Q: The target is an OmpA family protein from Burkholderiaceae: MKDKGLRATSVACLSLALLAGCSTGLNRAKEDQLNAQYGITMLPVKGGVEMRLPESPLFDSDESTIRTGHSPLLDRTAQVLKRSMRPILIEGHTDNEGSLAYNRALSSARAESVAHALIARGVPAERITTKGMAYLRPIAGNDTRAGRAANRRVEILVRAESEETLLGAPAKVRR

The starting minibinder is: ERERERDFDFTDEEYAVFFRLYEKYKKSGGSLEAVASDFSPKQRALLRAFFEQFEREFERRQRRQ

Structure prediction before any mutation:
Amino acid sequence: MKDKGLRATSVACLSLALLAGCSTGLNRAKEDQLNAQYGITMLPVKGGVEMRLPESPLFDSDESTIRTGHSPLLDRTAQVLKRSMRPILIEGHTDNEGSLAYNRALSSARAESVAHALIARGVPAERITTKGMAYLRPIAGNDTRAGRAANRRVEILVRAESEETLLGAPAKVRR
Amino acid sequence: ERERERDFDFTDEEYAVFFRLYEKYKKSGGSLEAVASDFSPKQRALLRAFFEQFEREFERRQRRQ
Repeated sequence: MKDKGLRATSVACLSLALLAGCSTGLNRAKEDQLNAQYGITMLPVKGGVEMRLPESPLFDSDESTIRTGHSPLLDRTAQVLKRSMRPILIEGHTDNEGSLAYNRALSSARAESVAHALIARGVPAERITTKGMAYLRPIAGNDTRAGRAANRRVEILVRAESEETLLGAPAKVRR
Repeated sequence: ERERERDFDFTDEEYAVFFRLYEKYKKSGGSLEAVASDFSPKQRALLRAFFEQFEREFERRQRRQ
């Protein structure tokens, strides 16, 4: 029983620091602004939280290799993803131009490229599953240029996770 | 006009491998021998069909830009 108070105090301090760091280290408005800066959309969905990454910062047309050079989008994405230990599903998505087989091949290769880039940024590989969805799940109309651009994206589902864990508690002061 | 759609027999990993082989094929100037020399004649015929289809789709996408 002697000296256990010092050891218990040390363990409790570390545990409290971890909890405080998680809850006090994130400002939701700032996190939302950073995501918006890189074109990242965050959505609560059934089964977790979805991150949507636009195509144009990541890929040239019809390419599966991520653009050379620094990728602030992927640095930011990895930063957010490392706040959780939950499984991740990465889906590639295209617009409706071209054949299903072509778009399955392109979207599958793109999902794998994003997975590899996130692993290189410290996301554990065992968290990640990839899928190529081709054009089968549009989020906008394919009859306009803007809608096709919105459909060309990478989606990342963080399973069984909350926006609060990833982005912090919602701001208490509205508007 | 009629396209061969070969979707349901491949996994996502296999689709990604095919697309990466297609990318190498393009970089080689369209040489199937440069990217698939170790494949059987049957496998090479299948890859040729896919690459020709991918090439037509790629050209259509470029013309729409």

A: All structures and outcomes here are computed predictions, not measurements.

Q: The first trial combines E5I, D7N and F54V. Binder E5 contacts target S99 and L100, D7 grazes R104, and F54 rests against A101, Y102 and A105. Is binding weaker?

A: Yes, it is predicted to be weaker, with no reliable pose. The blame cannot be divided among the three.

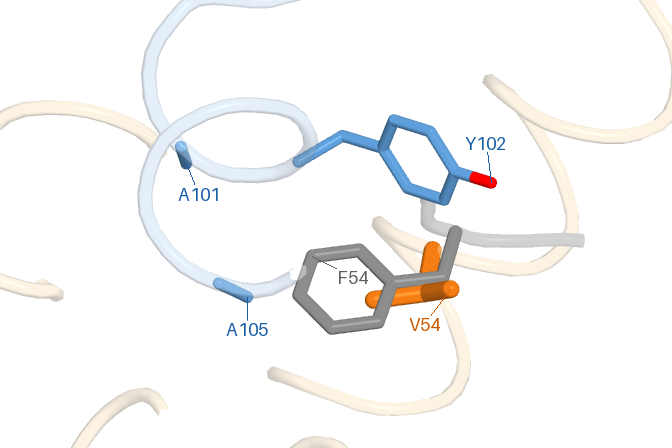
F54V near target A101, Y102 and A105, with the old side chain gray, the new one orange and target residues blue. Here and below, any dashes link polar atoms that lie close in one sampled model; a bond that most other predictions lack is treated as absent in the text.

Q: Does binding rise with D7W alone, at the loop position that skims target R104?

A: No, predicted binding falls sharply, and the pose is uncertain. Tryptophan may be too bulky here, and it removes a negative charge near the arginine.

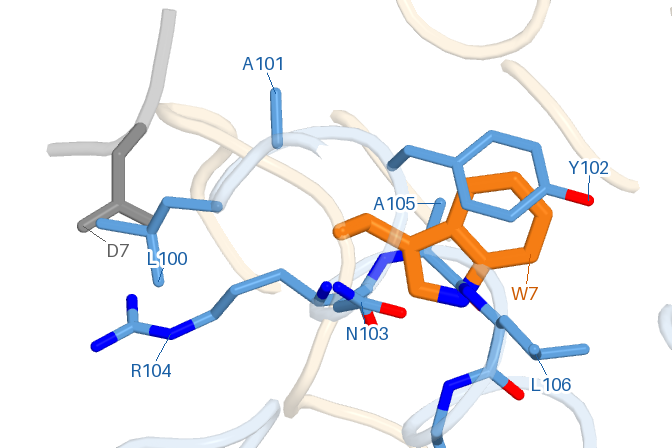
D7W, laid onto the earlier pose, near target L100 through S107.

Q: Y15, in the binder's first helix, lies against target R104 and A105. Is Y15F tighter, looser or the same?

A: About the same in the prediction. Phenylalanine keeps both contacts, suggesting the hydroxyl is dispensable. The starting design remains the current lead.

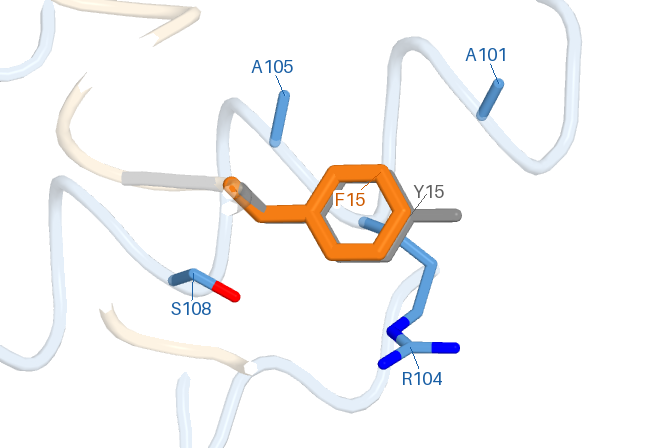
Y15F beside target R104 and A105.

Q: In the second helix, F54 meets target A101, Y102 and A105, while E57 touches G98, S99 and Y102. How does F54L with E57S compare?

A: It is predicted to bind more tightly and becomes the current lead. L54 touches only Y102, while S57 keeps Y102 and a hydrogen bond to the S99 backbone. Binder F58 now reaches Y102 too. Smaller side chains may let the helix settle better, though neither substitution is isolated.

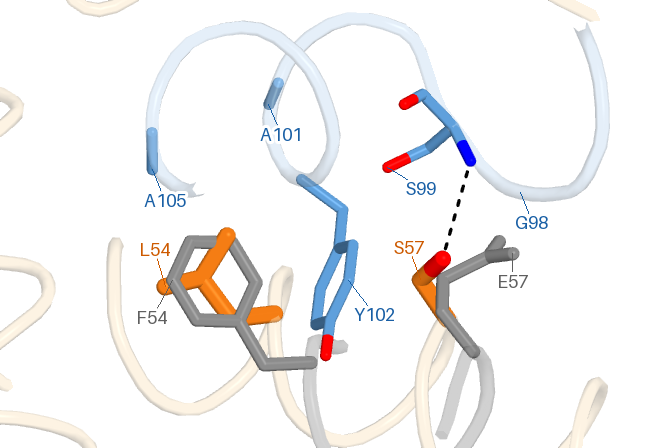
F54L and E57S near target S99, A101 and Y102.

Q: Would R60Y change anything? The arginine only brushes target S99.

A: Yes, modelled binding strengthens, and Y60 joins the current lead. It lies against target E97 and G98, while binder S57 gains a hydrogen bond to S99. A flat ring probably covers this loop better than a flexible arginine.

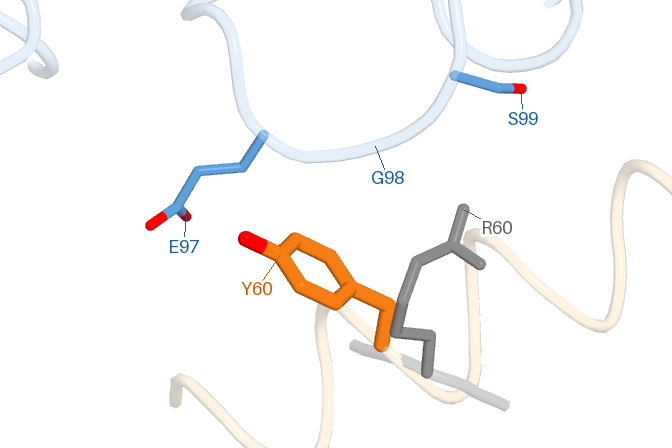
R60Y beside target E97, G98 and S99.

Q: Do E3F, Q53D and Q65R together weaken binding? Binder E3 and Q65 have no lasting contacts, and Q53 grazes target A101.

A: No, predicted binding is equivalent, so the current lead stays. F3 finds no steady partner, D53 hydrogen-bonds to target S99, and R65 touches S61 and forms a salt bridge with D62. These added contacts bring no net gain.

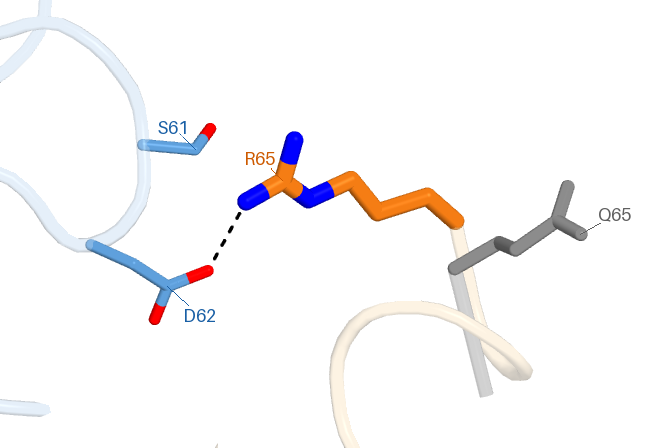
Q65R near target S61 and D62.

Q: Binder E23 hydrogen-bonds to both the backbone and side chain of target S64. Does binding rise with E23L?

A: No, it is predicted to fall. Leucine only skims target D62, E63 and S64, and its inability to make those hydrogen bonds is the likely cost.

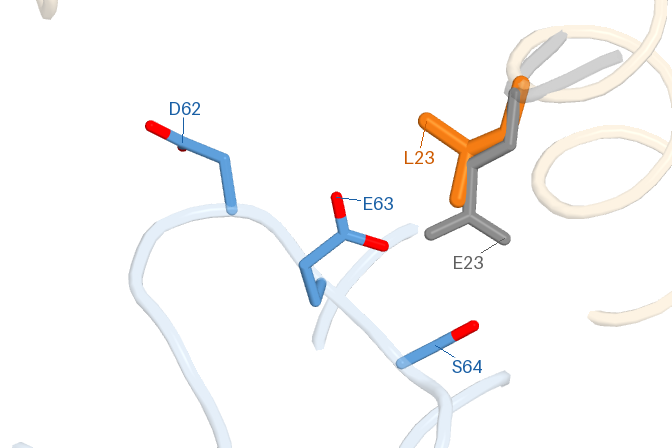
E23L beside target D62, E63 and S64.

Q: What is the verdict on K26R, Q53D and F58Y? Binder K26 has no steady partner, Q53 grazes target A101, and F58 leans on D62.

A: Tighter by prediction, and all three enter the current lead. R26 forms a salt bridge with target E63, D53 hydrogen-bonds to S99, and Y58 stays against D62. Elsewhere, binder K27 pairs with target E63, and binder D7 with target R104. Better charge pairing may explain the gain, but no single substitution can claim it.

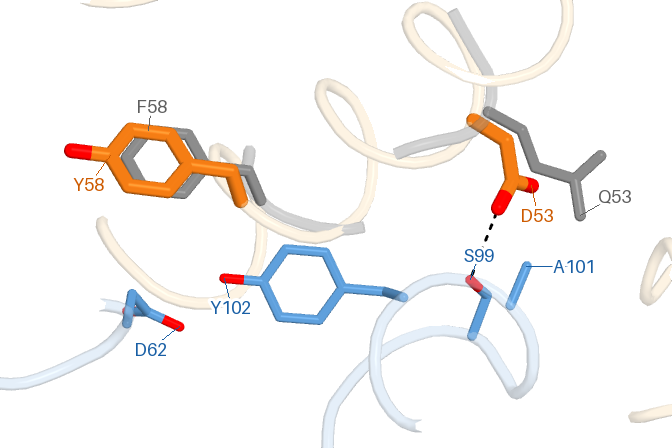
F58Y and Q53D near target D62, S99, A101 and Y102.

Q: Binder R2 touches target Y135, R26 pairs with E63, and R61 bridges to D62 and D95 while contacting E97 and Y102. Is R2F with R26Y and R61Y tighter or looser?

A: Much looser in the prediction, with no dependable pose. Removing two arginines from an acidic patch is a plausible cause, though R2F may contribute.

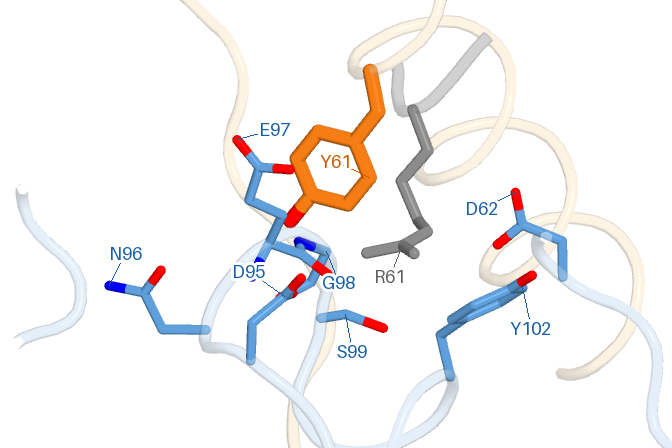
R61Y, laid onto the earlier pose, near target D62, D95, E97 and Y102.

Q: Binder F19 nestles among target S64, Y102, A105, L106 and A109. Would F19I make a difference?

A: Yes, predicted binding is far weaker, and the binder cannot be placed with confidence. Isoleucine is hydrophobic too, but its shorter, branched shape probably cannot fill the space the ring occupies.

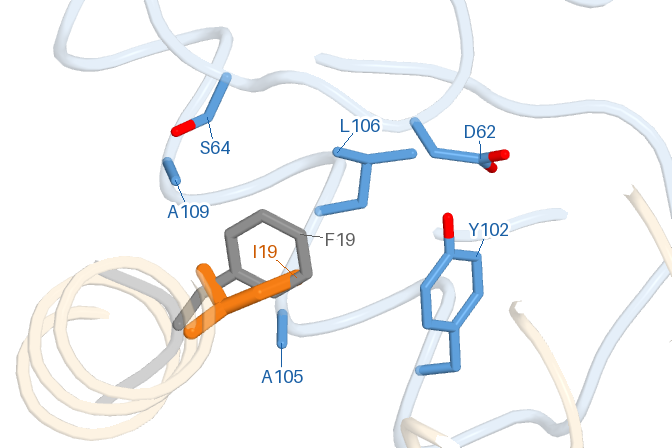
F19I among target S64, Y102, A105, L106 and A109.

Q: Does Y15M, replacing the ring against target R104 and A105, weaken binding?

A: No, it is predicted to be equivalent and is not kept. Methionine holds both contacts, while nearby polar bonds rearrange, with binder D12 replacing D7 as the salt-bridge partner of target R104. An aromatic ring seems unnecessary here.

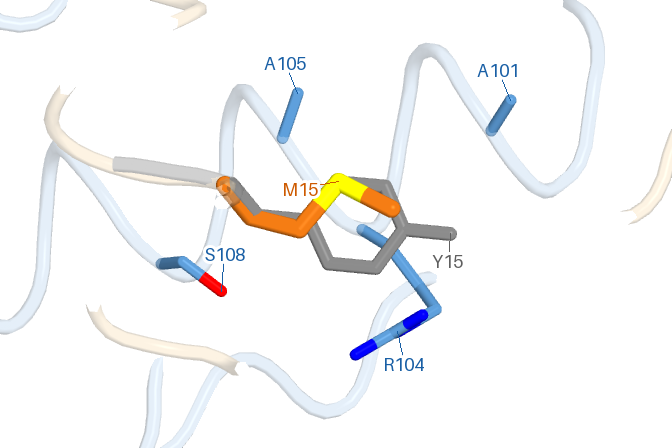
Y15M beside target R104 and A105.

Q: Binder F50 makes only glancing contact with target A101 and A105. Does binding rise with F50S?

A: No, computed binding falls. Serine makes no lasting target contact. So little lost contact hardly explains the drop; the ring may help hold the binder's helices together.

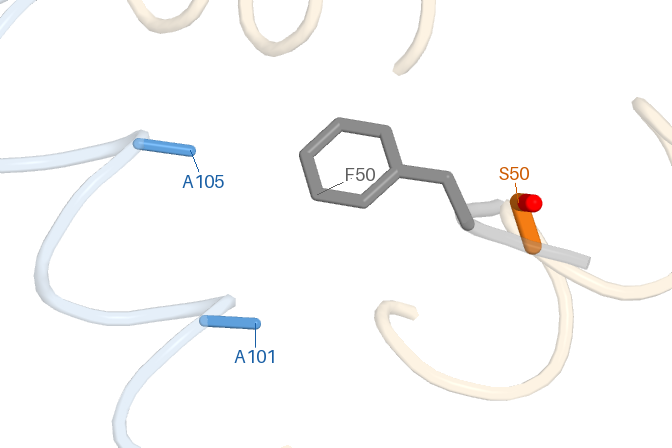
F50S near target A101 and A105.

Q: What about E5D, F19S and L54V? Binder E5 now hydrogen-bonds to target Y135, F19 sits between S64 and the target helix, and L54 touches Y102.

A: The prediction is far looser, without a trustworthy pose. Losing the F19 ring could suffice, given F19I, but the other two may add to the damage.

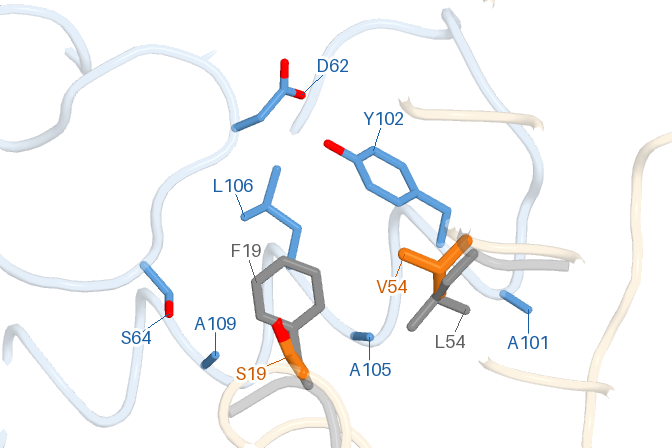
F19S and L54V near target Y102, A105, L106 and A109.

Q: Binder E3 has no steady contact, and Y15 lies against target R104 and A105. Is E3F with Y15M tighter or looser?

A: Neither; it is expected to bind about as well, leaving the current lead unchanged. M15 keeps both contacts, and F3 reaches target G98 without evident benefit.

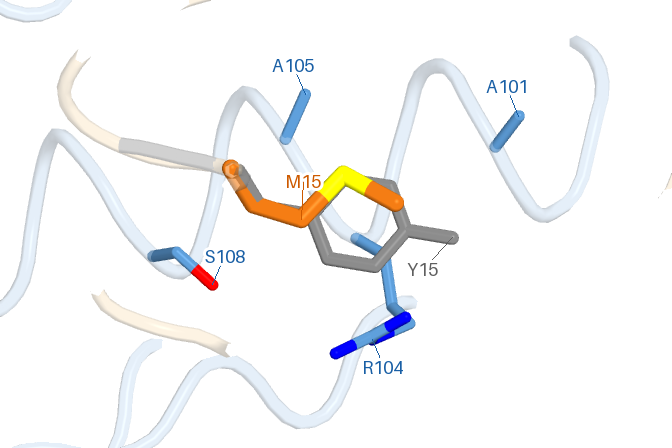
Y15M near target A101, R104, A105 and S108.

Q: Would E5D, F19M and Y22F alter binding? Binder E5 bonds to target Y135, F19 spans S64 and the target helix, and Y22 brushes Y102.

A: Yes, predicted binding weakens. D5 loses Y135 and only grazes L100, and F22 has no steady contact. M19 keeps target Y102, A105, L106 and A109 but misses S64. Methionine may partly stand in for the ring, though its own effect is not isolated.

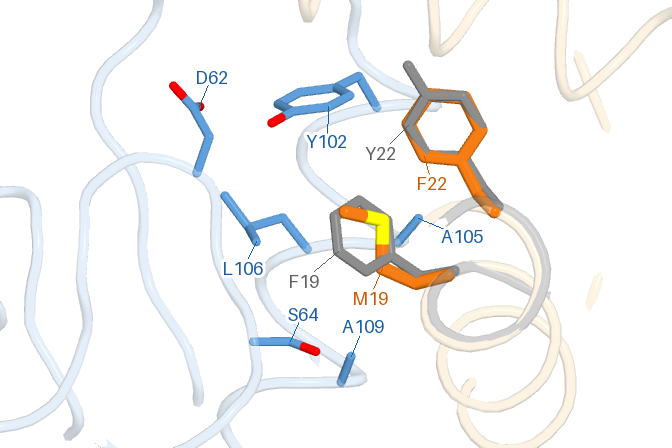
F19M and Y22F near target S64, Y102, A105 and L106.

Q: Binder D12 hydrogen-bonds to target S108 and the G132 backbone and touches K131, while Y58 rests against D62. Do D12S and Y58D weaken binding?

A: Yes, by a large predicted margin. S12 keeps K131 and G132 but loses S108, and D58 puts a negative charge beside target D62. Repulsion and the lost hydrogen bond could both contribute.

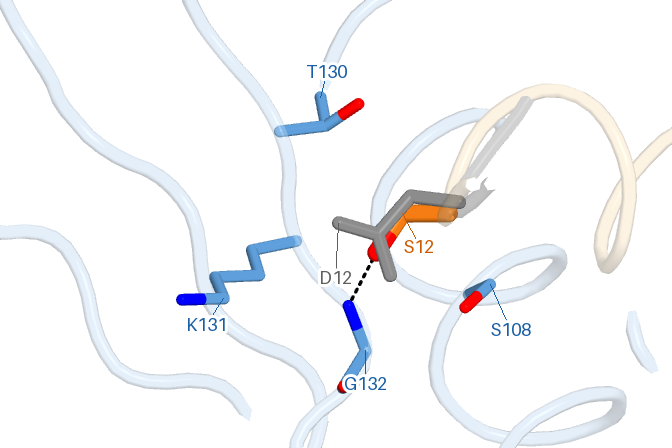
D12S near target S108, K131 and G132.

Q: Which design is best overall?

A: The current lead, carrying K26R, Q53D, F54L, E57S, F58Y and R60Y. It has a confidently modelled interface and is predicted to bind far better than the start: ERERERDFDFTDEEYAVFFRLYEKYRKSGGSLEAVASDFSPKQRALLRAFFEDLERSYEYRQRRQ

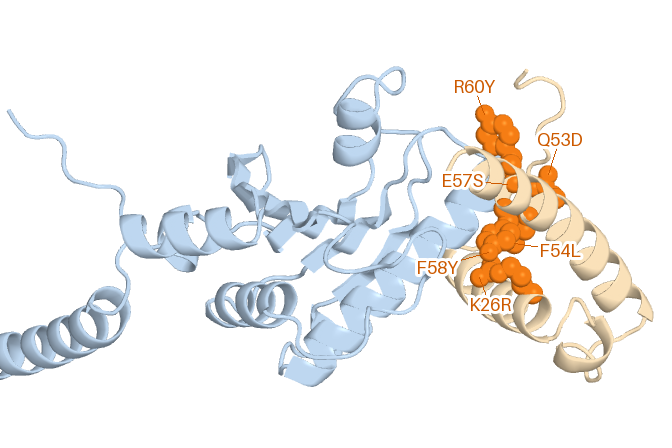
The final complex, with the target pale blue, the binder pale orange and side chains that differ from the start as orange spheres.

Q: What does this target want from a binder?

A: The predictions favor phenylalanine at binder position 19, against target Y102, A105, L106 and A109. Position 15 accepts tyrosine, phenylalanine or methionine. Around this hydrophobic center they favor hydrogen-bonding side chains: E23 for target S64 and, less certainly, D12 for S108.

The target's acidic D62, E63, D95 and E97 appear to suit positive partners, supplied by binder R26, K27, R61 and R64. Along the target loop from E97 to S99, the predictions favor tyrosine at binder position 60, and serine at 57 together with leucine at 54.

They disfavor tryptophan at 7, isoleucine at 19, leucine at 23 and serine at 50. On evidence from combined substitutions only, they also argue against an acid at 58 and against stripping the arginines that face the acidic patch.